Q: The target is a DUF6894 domain-containing protein from Alphaproteobacteria: MARYTITISNGETAYEASDIVLPDPDLARDLAVKLAADLFSTRPGPFDASWNRCSVGVVSEEGEQVFEASAAEAALIERDIMRSSLESRADN

The starting binder is a nanobody: QVQLVESGGGLVQAGGSLRLSCAASGRTYYLAYLGWFRQAQGKEREFVATIRRIGGDTYYTNSVKGRFTISRDDATNTVYLQMNSLKPEDTAIYYCAATSLYNEDAGPRKEKYAYWGQGTQVTVSS

Co-folded model of the target and the binder:
């Protein structure tokens, strides 16, 4: 178990979720991708250009950066995670 | 977790060619860059080439531009380094490396890479 901070920022405004306790950094990355993809889908309209440049990041409690991506990249990663899960289920 | 396995190293004459492979396994979907670094005896590990998973952009150190080509096979999560016109100064241990940092400046910076292979020896004789 380790503590992580997830930050989503457009350079002016940042949303931060701190003290997230998870068993490994892969789960922290998965959560960060999900949050960024959800935020990206709920903020259409006049701020589209600003949110196209949003970044999501994961930092460990030791201060190590363990993930960073744009919101657009996070959305593509989420699709890959979902596709991988569906392929595993289909093999059954 | 991610594991990286290199292959394809060996002994080759100057002017020859060699192709390195790096197979990535594990949770590869969050990897941003998969690339190659090298370390000659008595030298620091230096950047050679990297490819960005999303978008496919490639980056090379100046001394290998035009001679080395990096490519990626999505189906097998494998990255290749085609090395042509090899020179004795290309002699080194070549390491496959990966990072989950999508920052544009992360690709050539060795300190941004969290996953490393065991290395494969490339020796170029004159």
């Amino acid at each position: 178990m380790a503590r992580y901070t997830i930050t989503i920022s457009n350079g002016e405004t940042a949303y931060e979720a701190s003290d997230i306790v998870l068993p490994d950094p892969d789960l922290a990355r998965d959560l960060a991708v999900k949050l960024a993809a959800d935020l990206f889908s709920t903020r259409p309209g006049p701020f589209d250009a600003s949110w196209n440049r949003c970044s999501v990041g994961v930092v460990s409690e030791e201060g190590e950066q363990v993930f960073e991506a744009s919101a657009a990249e996070a959305a593509l990663i989420e699709r890959d995670i979902m596709r991988s899960s569906l392929e595993s289920r289909a093999d059954n | 977790q991610v594991q990286l396995v290199e292959s394809g190293g060996g002994l080759v004459q100057a002017g020859g060619s060699l192709r390195l492979s790096c197979a990535a396994s594990g949770r590869t979907y969050y990897l941003a860059y998969l690339g190659w670094f090298r370390q000659a005896q008595g030298k620091e590990r230096e950047f050679v080439a990297t490819i960005r998973r999303i978008g496919g952009d490639t980056y090379y150190t100046n001394s290998v531009k035009g001679r080395f080509t990096i490519s990626r096979d999505d189906a097998t999560n494998t990255v290749y380094l085609q090395m042509n016109s090899l020179k004795p100064e290309d002699t080194a241990i070549y390491y496959c490396a990966a990072t989950s940092l999508y920052n544009e400046d992360a690709g050539p910076r060795k300190e941004k890479y969290a996953y490393w292979g065991q290395g494969t020896q490339v020796t170029v004789s004159s």

How does it sit?

A: Every structure and outcome here is computed, not measured. Numbering runs sequentially along each chain, not by an antibody scheme. The binder's CDR1 loop lies against target helices, with its Arg27 salt-bridged to target Asp30. In CDR2, Arg52 and Arg53 pair with target Glu73 and Asp80. CDR3 follows the target strand from Val66 to Ala69.

Q: Does editing the binder's serine 100 to threonine and asparagine 103 to arginine favour binding?

A: In CDR3, Ser100 hydrogen-bonds to target Arg29 and the Val66 backbone, while Asn103 touches target Glu68. Predicted binding hardly moves, so neither edit stays. Both new residues make backbone hydrogen bonds with target Glu68, perhaps offset by losing the Arg29 bond and binder Tyr102's contact with target Phe67.

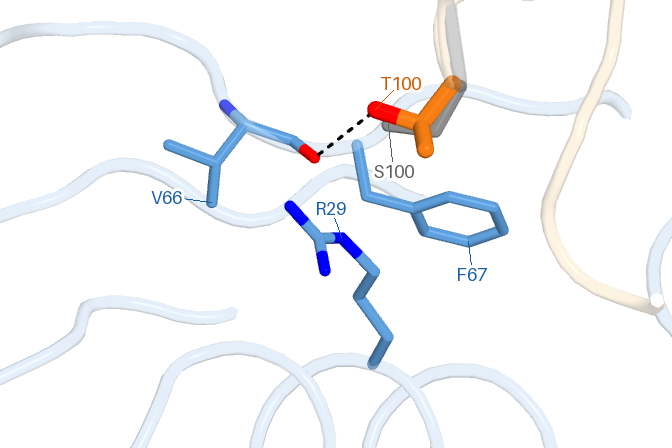
Serine 100 to threonine beside target Arg29, Val66 and Phe67, with the old side chain gray, the new orange and the target blue. Only one of the repeated predictions is pictured each time, with dashes for its possible hydrogen bonds; the text follows the consensus of the predictions, so the two can differ.

Q: How does tyrosine 29 to glutamine, with serine 100 to threonine, change affinity?

A: CDR1's Tyr29 rests on target Ile81, and Ser100 bonds as before. Predicted affinity rises, making this the best design so far. Gln29 touches target Asp80 and Ile81, and Thr100 keeps the Val66 bond. Binder Tyr30 gains target Val33, while binder Tyr115 loses its bond to target Arg29. Neither edit can take sole credit.

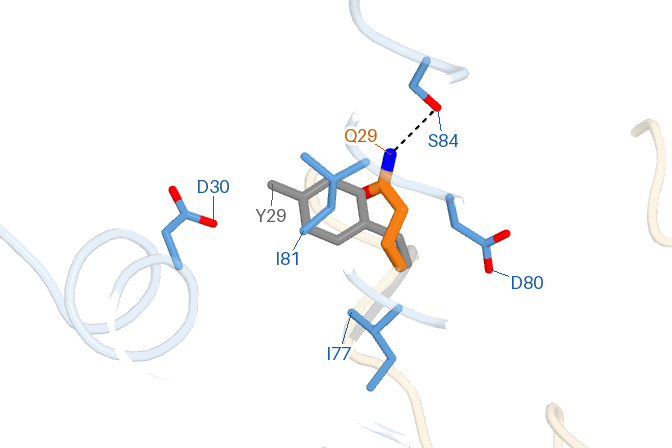
Tyrosine 29 to glutamine, near target Asp80, Ile81 and Ser84.

Q: With arginine 27 to glutamate and tyrosine 102 to leucine, would it hold more firmly?

A: Arg27 meets target Asp26 and Asp30; Tyr102 spans target Phe67 to Ala69, Glu73 and Ile77. The modelled hold is far weaker, with no reliable placement. Charge repulsion, the lost ring or both could be responsible.

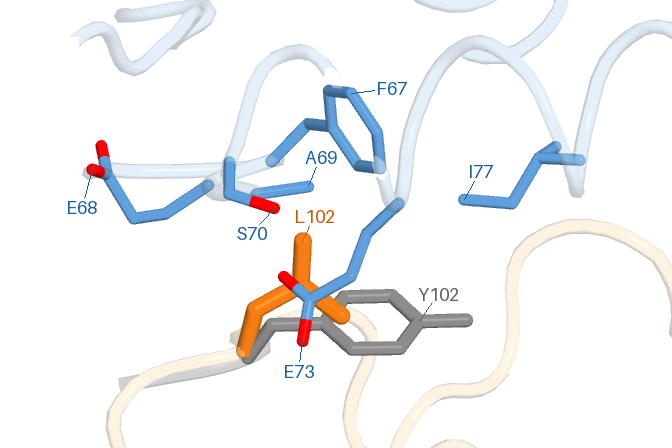
Tyrosine 102 to leucine, overlaid on the earlier pose, near target Phe67, Glu73 and Ile77.

Q: What do tyrosine 30 to glutamine and leucine 101 to glutamine do to binding?

A: Binder Tyr30 now lies against target Arg29, Asp30, Val33, Phe67, Ile77 and Ile81, hydrogen-bonding to Asp30. Leu101 touches target Gln65 and Phe67. Predicted binding erodes sharply, and the pose is uncertain. Glutamines probably cover these greasy surfaces poorly.

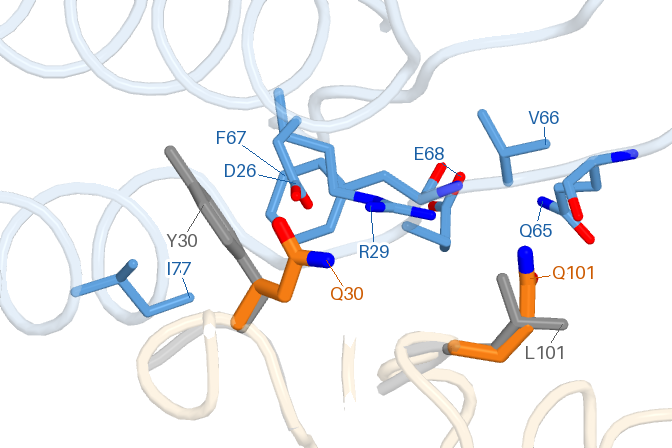
Tyrosine 30 and leucine 101 to glutamine, overlaid on the earlier pose, near target Arg29 and Phe67.

Q: Would tyrosine 30 to arginine make the complex more or less stable?

A: The ring occupies that same patch. The variant is predicted to be far less stable, with no dependable pose. Despite nearby aspartates, a charge probably sits badly among the target's hydrophobic residues.

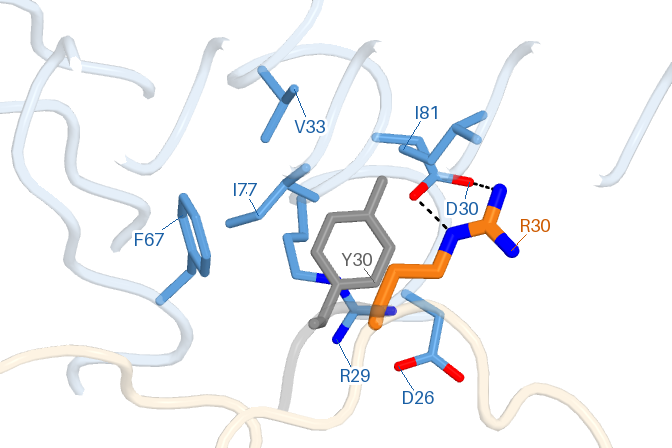
Tyrosine 30 to arginine, near target Asp26, Arg29 and Asp30.

Q: How does tyrosine 30 to phenylalanine compare with the best design so far?

A: This removes the hydroxyl from the residue bonding to target Asp30. It is predicted to do better, and is carried forward. Phe30 loses those bonds and the target Phe67 contact but keeps the other packing. Burying the hydroxyl may cost more than its bonds repay.

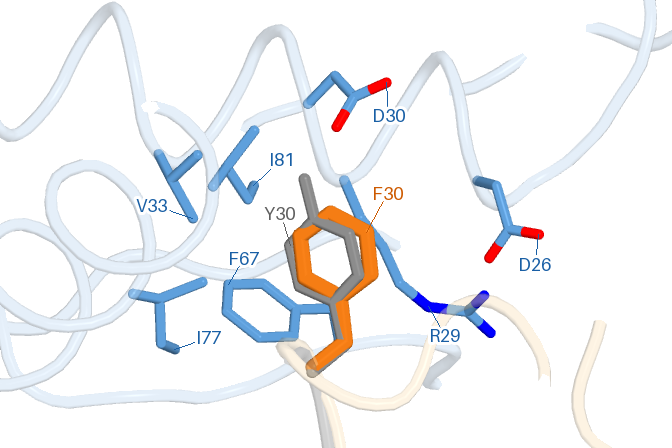
Tyrosine 30 to phenylalanine, near target Val33, Ile77 and Ile81.

Q: Do asparagine 103 to arginine and aspartate 105 to asparagine favour binding?

A: Asn103 touches target Glu68; Asp105, also in CDR3, has no lasting contact. The prediction is about level, so neither is kept. Arg103 adds a backbone hydrogen bond to Glu68 and Phe30 reaches target Phe67, without evident benefit.

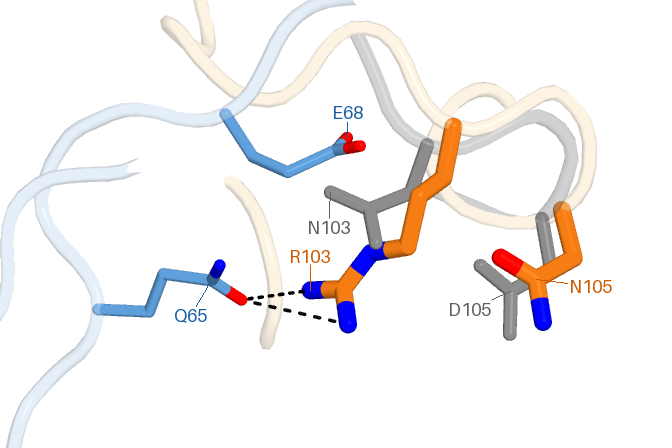
Asparagine 103 to arginine and aspartate 105 to asparagine, with target Gln65 and Glu68.

Q: How does alanine 32 to glycine change affinity?

A: Ala32, in CDR1, makes no steady target contact. Predicted affinity falls. Glycine makes none either, so contacts don't explain it; the loop may become too flexible.

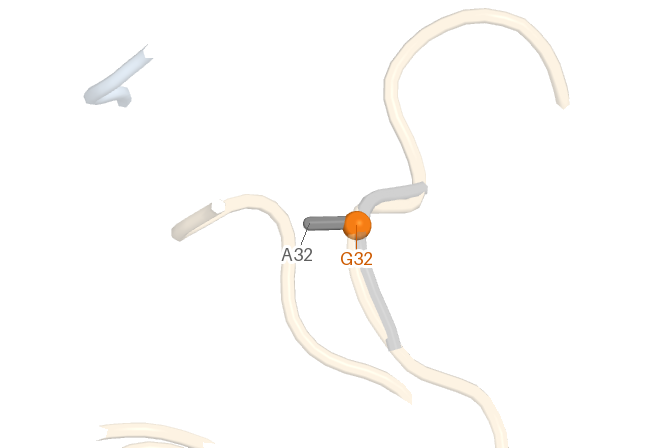
Alanine 32 to glycine, with no target residue close enough to draw.

Q: Would leucine 34 to isoleucine give a firmer hold?

A: Leu34, also in CDR1, lies off the interface. The expected hold is about the same, and leucine stays. Isoleucine doesn't engage the target either.

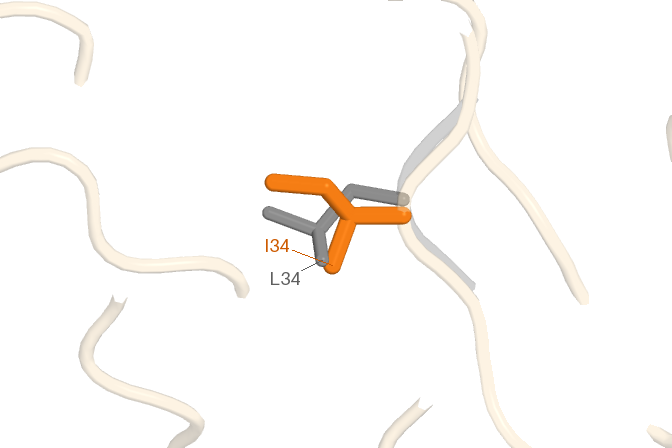
Leucine 34 to isoleucine, with no target residue nearby.

Q: What does phenylalanine 30 to aspartate do?

A: Phe30 nestles against target Arg29, Asp30, Val33, Ile77 and Ile81. Computed binding erodes severely, leaving no trustworthy pose. Aspartate probably leaves the hydrophobic patch uncovered and repels target Asp30.

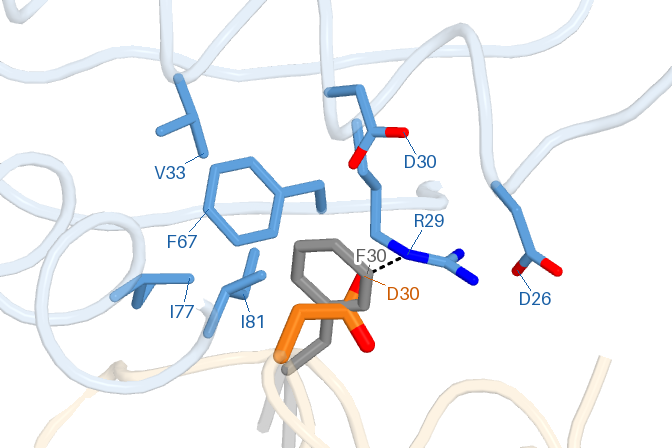
Phenylalanine 30 to aspartate, near target Asp30, Val33 and Ile77.

Q: With arginine 27 to tyrosine, is the complex more or less stable?

A: Arg27 leans on target Asp26 and pairs with Asp30. The modelled complex is far less stable, its arrangement unsettled. That acidic spot seems to need a positive partner.

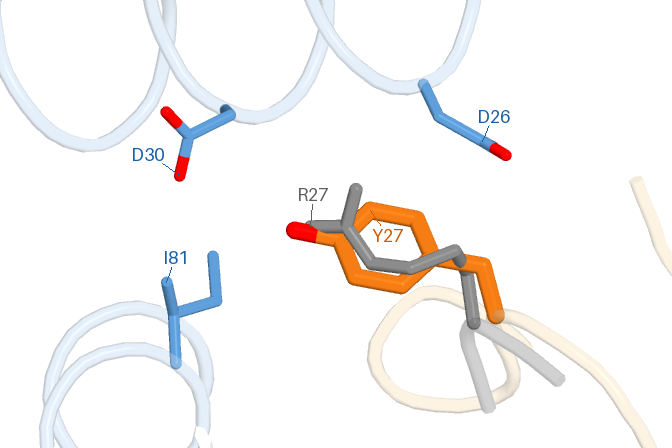
Arginine 27 to tyrosine, near target Asp26 and Asp30.

Q: How does a variant with phenylalanine 30 to methionine and lysine 112 to phenylalanine compare?

A: Phe30 covers the hydrophobic patch; CDR3's Lys112 has no steady partner. The variant is predicted to fall far short of the best design so far. Met30 loses target Ile81, and Phe112 gains nothing. The missing ring may matter, but either edit could contribute.

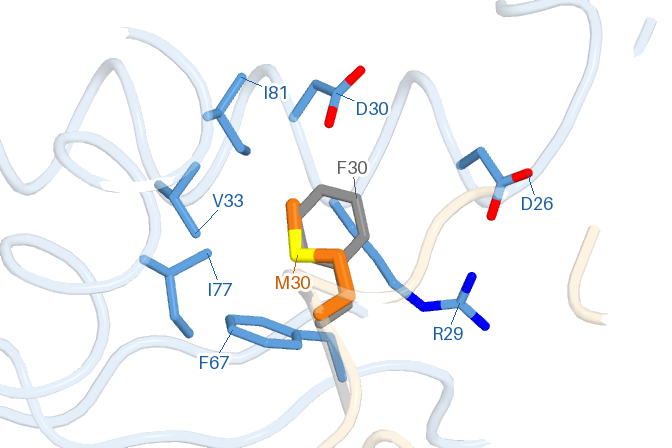
Phenylalanine 30 to methionine, near target Val33, Ile77 and Ile81.

Q: Does phenylalanine 30 to leucine favour binding or disfavour it?

A: The ring reaches target Val33, Ile77 and Ile81. The edit disfavours predicted binding. Leu30 touches only target Asp26 and Arg29, although binder Thr100 gains a hydrogen bond to Arg29. Leucine is hydrophobic but seems too small to fill the site.

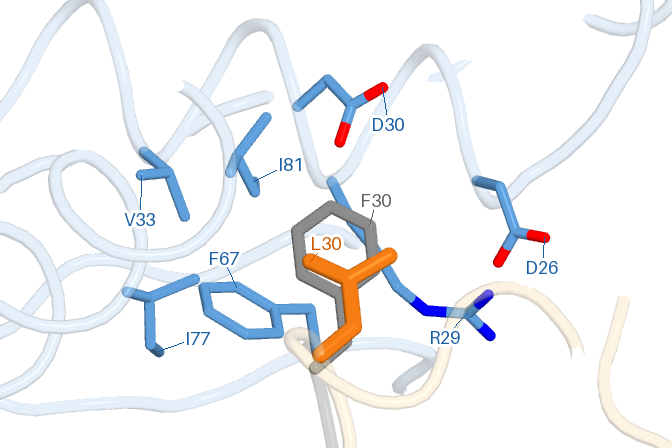
Phenylalanine 30 to leucine, near target Asp26, Arg29 and Val33.

Q: How do threonine 100 to leucine and tyrosine 115 to phenylalanine change affinity?

A: Thr100 touches target Arg29 and bonds to the Val66 backbone; CDR3's Tyr115 only grazes Arg29. Predicted affinity drops steeply. Leu100 keeps Arg29 but loses the bond, Phe115 makes no steady contact, and Phe30 trades target Asp30 for Phe67. The lost bond is a plausible cause, though not isolated.

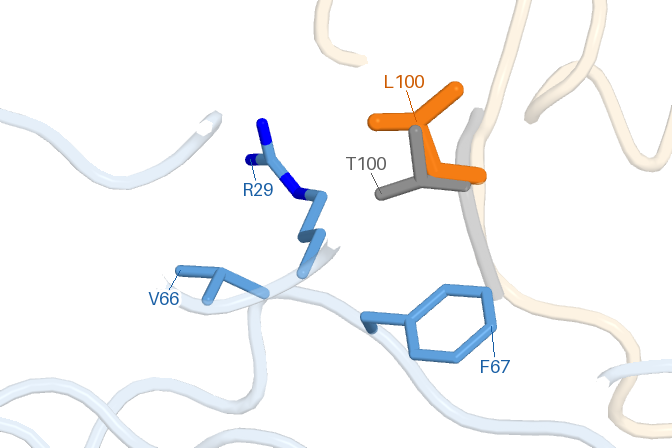
Threonine 100 to leucine, near target Arg29, Val66 and Phe67.

Q: Would the binder hold more firmly with tyrosine 115 to isoleucine?

A: Tyr115 just brushes target Arg29. The predicted hold is about as firm, so tyrosine stays. Ile115 has no lasting contact, suggesting that this touch matters little.

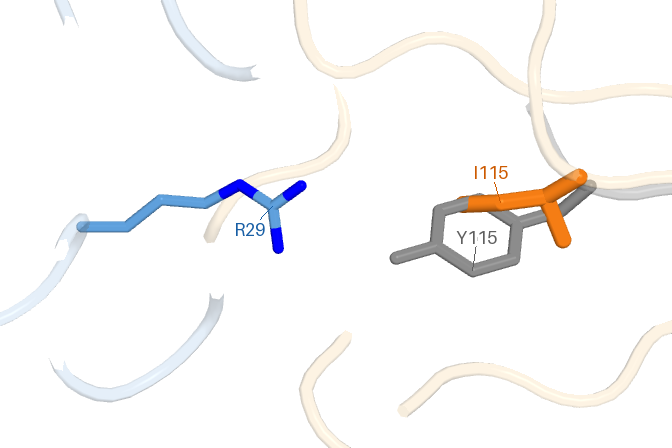
Tyrosine 115 to isoleucine, near target Arg29.

Q: What does asparagine 103 to proline do to binding?

A: Asn103 rests against target Glu68. The edit boosts predicted binding and is kept. Pro103 touches the same residue, so contacts don't explain the gain. Proline may stiffen CDR3 next to binder Tyr102, whose backbone bonds to that of Glu68.

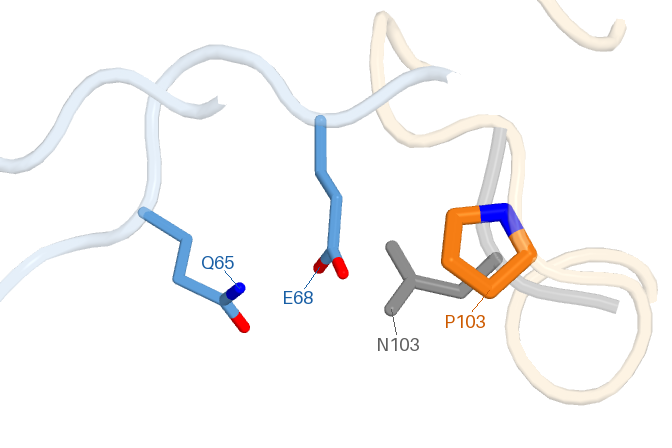
Asparagine 103 to proline, near target Gln65 and Glu68.

Q: Which design is best overall?

A: It combines tyrosine 29 to glutamine, tyrosine 30 to phenylalanine, serine 100 to threonine and asparagine 103 to proline. Its interface is confidently modelled, and it is predicted to bind far better than the start. Its sequence is: QVQLVESGGGLVQAGGSLRLSCAASGRTQFLAYLGWFRQAQGKEREFVATIRRIGGDTYYTNSVKGRFTISRDDATNTVYLQMNSLKPEDTAIYYCAATTLYPEDAGPRKEKYAYWGQGTQVTVSS

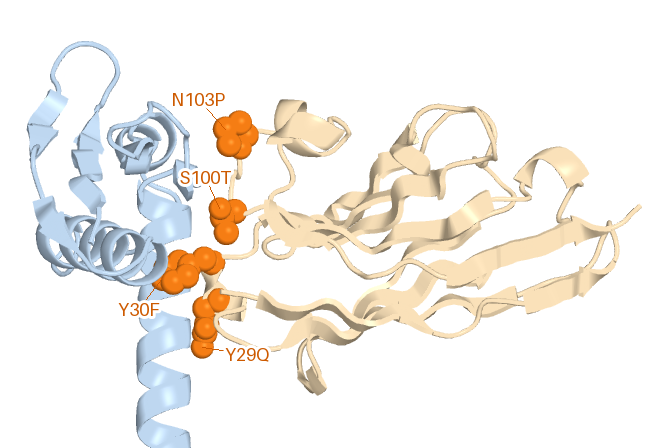
The final complex, target pale blue and binder pale orange, with side chains that differ from the start as orange spheres.

Q: What does this target want from a binder?

A: The predictions favour an aromatic ring at binder position 30, preferably phenylalanine, against target Val33, Ile77 and Ile81, and arginine at 27 facing target Asp30. Binder Gln29, adopted together with Thr100, hydrogen-bonds to target Ser84 in the final design.

Along the target strand, they favour a small hydroxyl side chain at 100 and proline at 103. Between these, binder Leu101 and Tyr102 supply packing, though neither is edited alone. CDR2's Arg52, Arg53 and Ile54 contact the target helix from Glu73 to Asp80, but go untested.

The predictions argue against charged or smaller residues at 30, removing the positive charge at 27, glycine at 32 and, less certainly, giving up position 100's hydrogen bond to the target backbone.